Side-chain changes in a nanobody modelled against a Bacteroidota SDR family oxidoreductase

The target was an SDR family NAD(P)-dependent oxidoreductase from Bacteroidota.

Target sequence, possibly only part of the protein: MKNVLVTGANKGIGFEVAKQLAELGYFVFLGCRDLKKGLEAVDSLKELDILNVEALKIDVSDLASVREAASVLTSKIEVLDVLINAGSLESR

Starting nanobody, numbered sequentially rather than by an antibody scheme: QVQLQESGGGSVQAGGSLKLSCAASGRTSSILFMGWFRQAPGQDREFVATINRFGSTTYADSVKGRFTISRDNAKNTGYLQMNSLKPEDTAVYYCAATPSIGRRSEGAWEYWGQGTQVTVSS

Folding the sequences together gives this model.
Amino acid sequence: MKNVLVTGANKGIGFEVAKQLAELGYFVFLGCRDLKKGLEAVDSLKELDILNVEALKIDVSDLASVREAASVLTSKIEVLDVLINAGSLESR
Amino acid sequence: QVQLQESGGGSVQAGGSLKLSCAASGRTSSILFMGWFRQAPGQDREFVATINRFGSTTYADSVKGRFTISRDNAKNTGYLQMNSLKPEDTAVYYCAATPSIGRRSEGAWEYWGQGTQVTVSS
Repeated sequence: MKNVLVTGANKGIGFEVAKQLAELGYFVFLGCRDLKKGLEAVDSLKELDILNVEALKIDVSDLASVREAASVLTSKIEVLDVLINAGSLESR
Repeated sequence: QVQLQESGGGSVQAGGSLKLSCAASGRTSSILFMGWFRQAPGQDREFVATINRFGSTTYADSVKGRFTISRDNAKNTGYLQMNSLKPEDTAVYYCAATPSIGRRSEGAWEYWGQGTQVTVSS
């Protein structure tokens, strides 16, 4: 199973991308700067029987947050196959 | 290619606790999701809980707050801690595993144990 991180994924385009990738069979780390909102978004996917998701606290504007998220991912997976920065897409 | 064996079932009074175990053998490194289902007489097999290899858990609403699923990857064993048991929890409990995407529906699961009986008397 391939691993994907989608940042800015608790709502909007990022959430839809995360949902569609999970439906395609990727394991999706749903990145959100507010972990509570990320967990709520993951719960809404679980209500749709989409279980190959996990919330990840990450604020792409904060280098310390990015470093901590990278440490968390390294402890869980050997390879991140895809990175999608949806927060950059929406903020532009 | 994966064999699952449940243990820990039995009889307990309402309000009691039981801990089920599911030992996996064979090609266990391929397992991405482990789960528990249950079946009462005359009922369809019902989703109880699942855990992925990263530790993320999902529970049926009927067991949230009372049951806890866990796994020990070094021992290739999954667990279901069942607290505050009710007579409605009486069923045969099945361990399930899949190398693919786990879902609440039983049809998504490739490997199954033989089941262990849990009986909760009032």

All structures and effects described here were predicted by computation, and binding was never measured.

Step 1 introduced L32F, F54D and G102A into the starting nanobody, the first reference, and was expected to hurt severely. Binder F54, in CDR2, had rested against target F27, F29, K76 and I77, while L32 met target M1 and G102 grazed target L51. The variant could not be placed reliably. A carboxylate may have suited the largely nonpolar patch poorly, especially near target E54, but the changes were not separated.

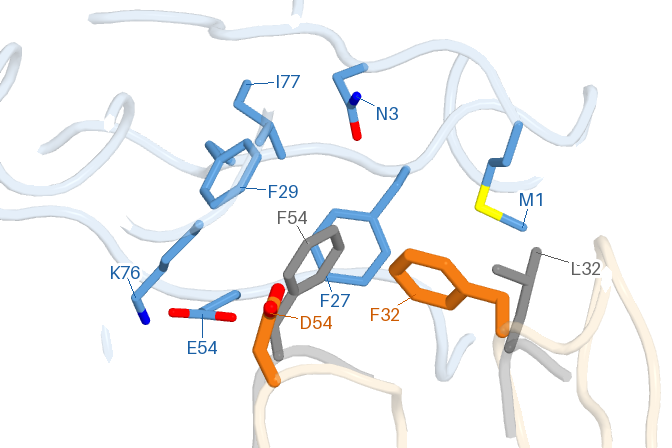
Binder changes F54D and L32F near target M1, F27, F29, E54, K76 and I77, with old side chains gray, new ones orange and target residues blue. These views use one predicted model apiece and draw its polar contacts as dashes; the text goes by what most predictions agree on, which may be fewer bonds.

Step 2 paired F54L with S56N, which was also expected to hurt. The changes removed the ring at binder position 54 and the serine that hydrogen-bonded to target K46. With no dependable model of the complex, the loss could not be traced to either.

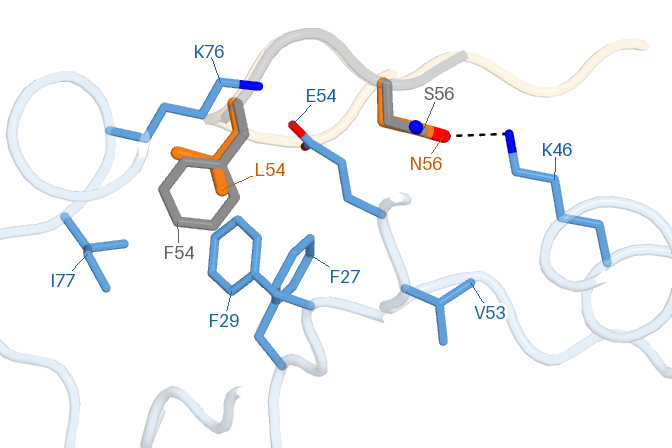
Binder changes F54L and S56N near target F27, F29, K46 and E54.

In step 3, N52G and S100N together were expected to hurt. Binder N52 had leaned on target F27, and S100 had only brushed target M1; neither replacement kept a steady contact. Glycine left no side chain to meet the ring, a possible contributor.

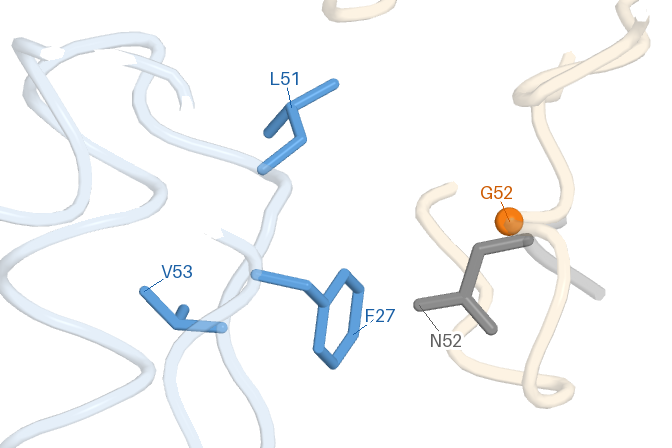
Binder change N52G near target F27, L51 and V53.

The single CDR1 change of step 4, F33Y, was expected to hurt. Binder F33 had lain against target L51 and N52, and the tyrosine variant had no reliable placement. The added hydroxyl may have lacked room or a polar partner there.

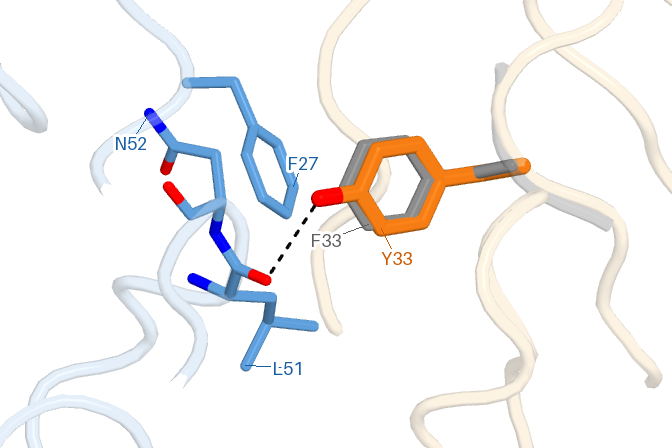
Binder change F33Y near target F27, L51 and N52.

Step 5 combined N52S, F54T and I101V, was expected to help, and became the reference. Binder S52 retained the contact with target F27, which binder F33 now reached as well. T54 gave up much of the phenylalanine's nonpolar contact but stayed against target K76 and hydrogen-bonded to target E54. V101, in CDR3, kept target N52 and lost G25. Smaller side chains may have let the loops settle better, although no single change could be credited.

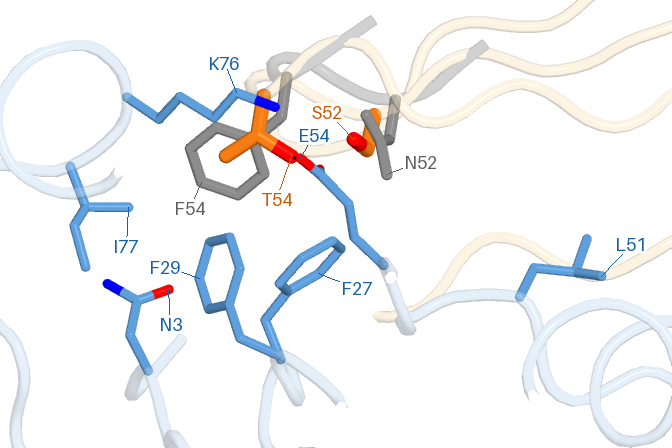
Binder changes F54T and N52S near target F27, F29, E54, K76 and I77.

S52W, alone in step 6, was expected to hurt. The tryptophan reached target M1 as well as F27. Binder S56 gained contact with target E54 but lost its hydrogen bond to target K46, which bonded to binder T58 instead. The bulky ring seemed to shift CDR2 at a cost that the extra contacts did not repay.

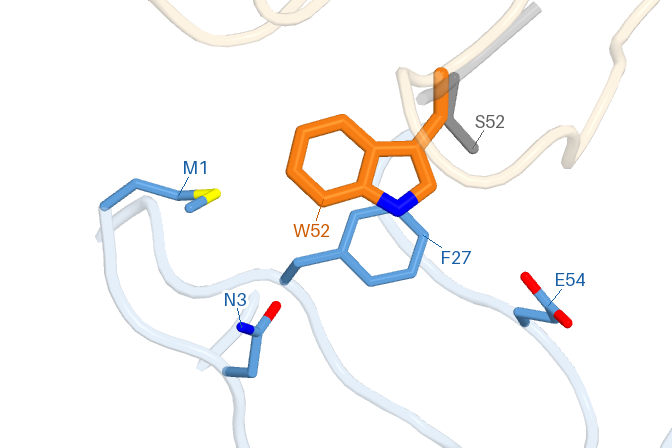
Binder change S52W near target M1, N3, F27 and E54.

Step 7 made S52N, T54Y and T58Y, a set expected to hurt. Binder N52 still met target F27, Y54 covered the patch once occupied by phenylalanine, and Y58 hydrogen-bonded to target E47. Binder R104 moved a hydrogen bond from the backbone of target K46 to that of E47. Position 54 lost its bond to target E54, binder S56 its bond to the target V53 backbone, and binder F33 its contact with target F27. These losses apparently outweighed the added aromatic surface.

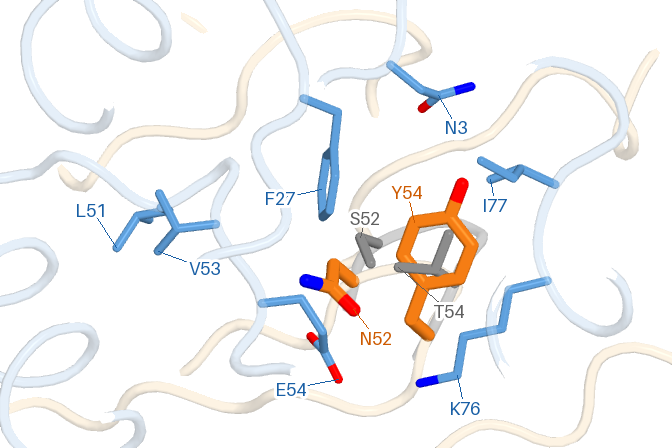
Binder changes T54Y and S52N near target F27, V53, E54, K76 and I77.

In step 8, S100G was expected to help and was carried forward. Both residues made only glancing contact with target M1, so the contacts did not explain the gain. Glycine may have allowed a more favorable CDR3 backbone shape.

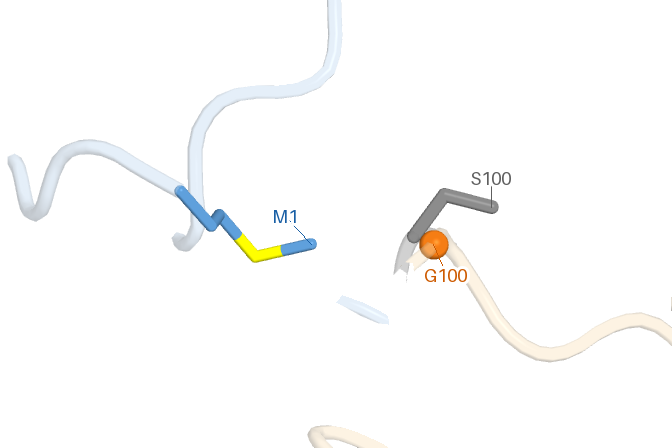
Binder change S100G near target M1.

Step 9 added L32Q and T57P, which were expected to help and gave the next reference. Binder Q32 still met target M1, and P57 preserved the backbone hydrogen bond to target K46. Binder T54 gained contact with target F27, and T58 a hydrogen bond to K46. Proline may have steadied CDR2, and glutamine may have suited an exposed edge, but neither was tested alone.

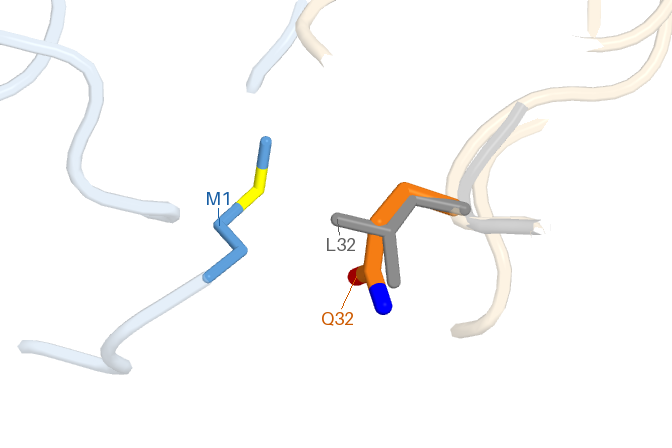
Binder change L32Q near target M1.

Step 10, T54L, was expected to hurt greatly. Leucine touched target F27, F29 and I77 but lost K76 and could not hydrogen-bond to target E54. Binder F33 and S52 also left target F27, and S56 lost its bond to K46. This isolated change suggested that the small, hydroxyl-bearing threonine helped to seat its neighbors.

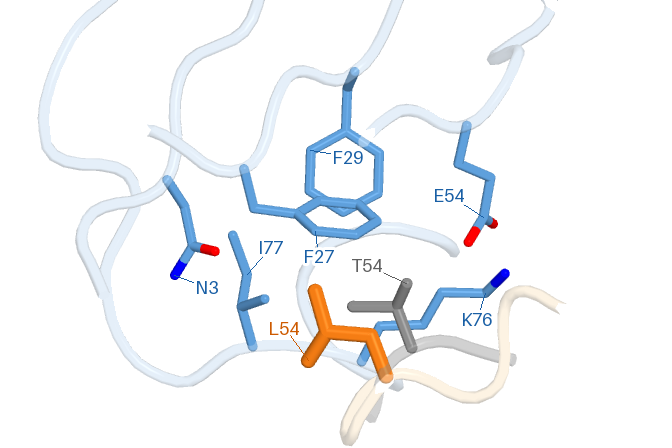
Binder change T54L near target F27, F29, E54, K76 and I77.

Together, S52R, S56A and V101L in step 11 were expected to hurt badly. The complex could no longer be modelled with confidence. Alanine lacked the hydroxyl with which binder S56 bonded to target K46 and the V53 backbone. Arginine added bulk beside target F27, and leucine did so beside target M1 and N52. Any of these could have contributed.

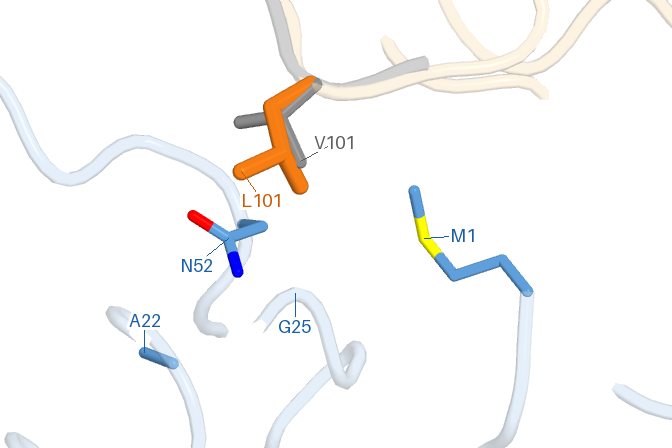
Binder change V101L near target M1, A22, G25 and N52.

Step 12 tested V101A, which was expected to hurt. Alanine kept the contact with target N52 but no longer reached target M1, suggesting that valine's branches filled useful space between them.

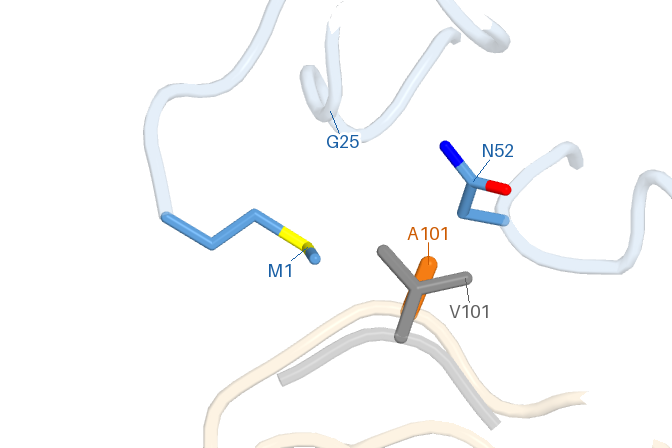
Binder change V101A near target M1, G25 and N52.

For S56L with P57L, in step 13, little difference was expected, and the reference stood. Binder L56 traded the serine's hydrogen bonds for contact with target F27, N52, V53 and E54, while L57 kept the backbone bond to target K46. Binder V101 also gained target G25, and R104 gained target L51. The added packing may have offset the lost polar bonds.

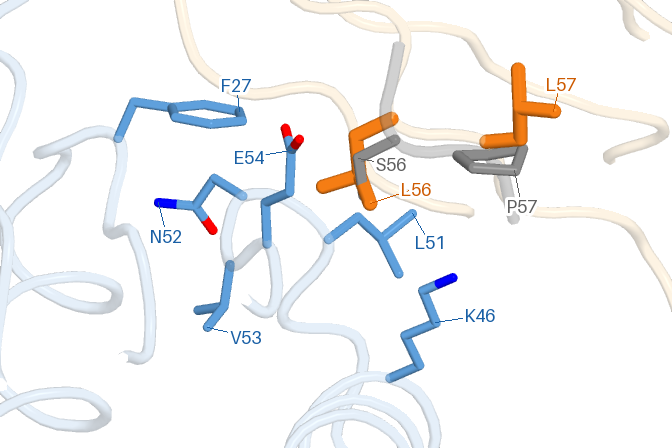
Binder changes S56L and P57L near target F27, K46, N52, V53 and E54.

Step 14 replaced two glycines, through G55T and G100P, and was expected to hurt considerably. They had only skimmed target E54 and M1, respectively, yet the variant had no trustworthy placement. Restriction of the loop backbones was a more plausible cause than lost contact.

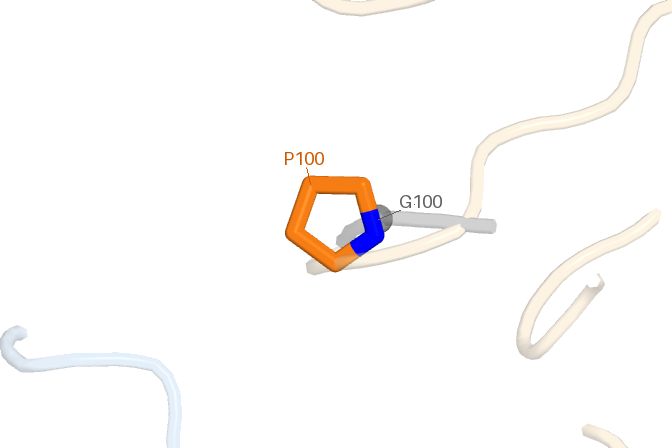
Binder change G100P, with no target residue close enough to be drawn.

S52V, T58I and G102S made up step 15 and were expected to hurt sharply. Isoleucine could not reproduce the hydrogen bond from binder T58 to target K46, valine placed a branch beside target F27, and serine added a side chain near target L51. No reliable complex emerged to distinguish these effects.

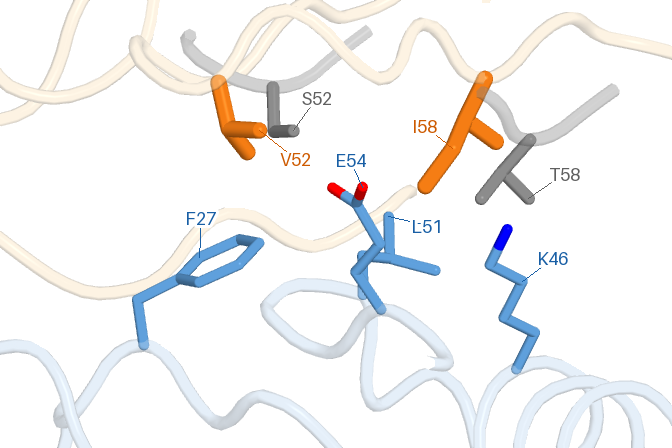
Binder changes T58I and S52V near target F27, K46, L51 and E54.

Step 16, P57T with T58Y, was expected to be roughly neutral and was not retained. Binder T57 maintained the backbone bond to target K46. Y58 stayed against target K46 and L51 but hydrogen-bonded to E47 instead of K46, and binder R104 gained a bond to the E47 backbone. One set of polar contacts appeared to substitute for another.

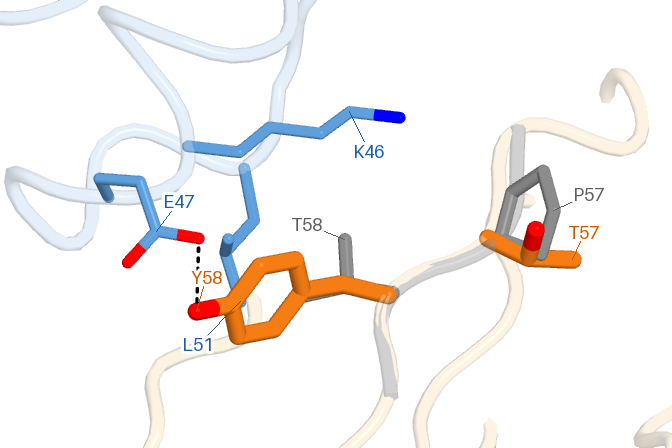
Binder changes T58Y and P57T near target K46, E47 and L51.

The best design was therefore the reference from step 9, carrying L32Q, N52S, F54T, T57P, S100G and I101V. Its interface was modelled with confidence, and it was predicted to be far better than the starting nanobody.

Final sequence: QVQLQESGGGSVQAGGSLKLSCAASGRTSSIQFMGWFRQAPGQDREFVATISRTGSPTYADSVKGRFTISRDNAKNTGYLQMNSLKPEDTAVYYCAATPGVGRRSEGAWEYWGQGTQVTVSS

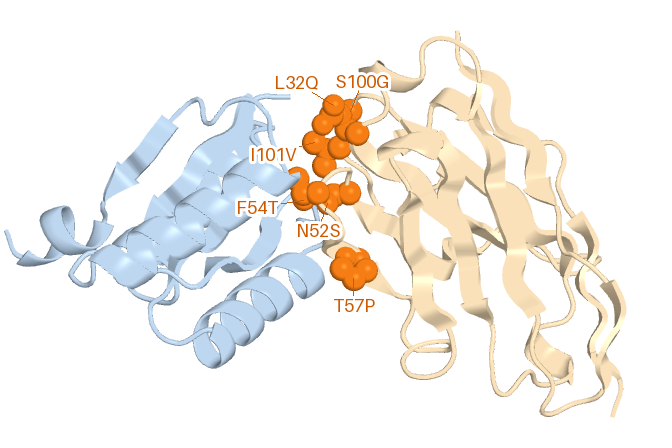
The final complex, with the target pale blue, the binder pale orange and side chains that differ from the start shown as orange spheres.

Overall, the predictions favored compact, hydroxyl-bearing CDR2 side chains against the target's strands: serine at binder position 52 beside target F27, and threonine at 54, touching F27, F29 and K76 while bonding to E54. Binder S56, T58 and the backbone at 57 held target K46, although the pairs L56 with L57 and T57 with Y58 were tolerated. Binder F33 supplied a nonpolar ring against target M1, F27, L51 and N52, with Q32 beside M1. In CDR3, the predictions favored glycine at 100 and valine at 101. Binder R103 and R104 gripped target D49, the latter through a salt bridge, but were never varied.

The clearest changes to avoid were leucine at binder position 54, tryptophan at 52, tyrosine at 33 and alanine at 101, each unfavorable on its own. Replacing binder G55 or G102 was disfavored only in combination with other changes.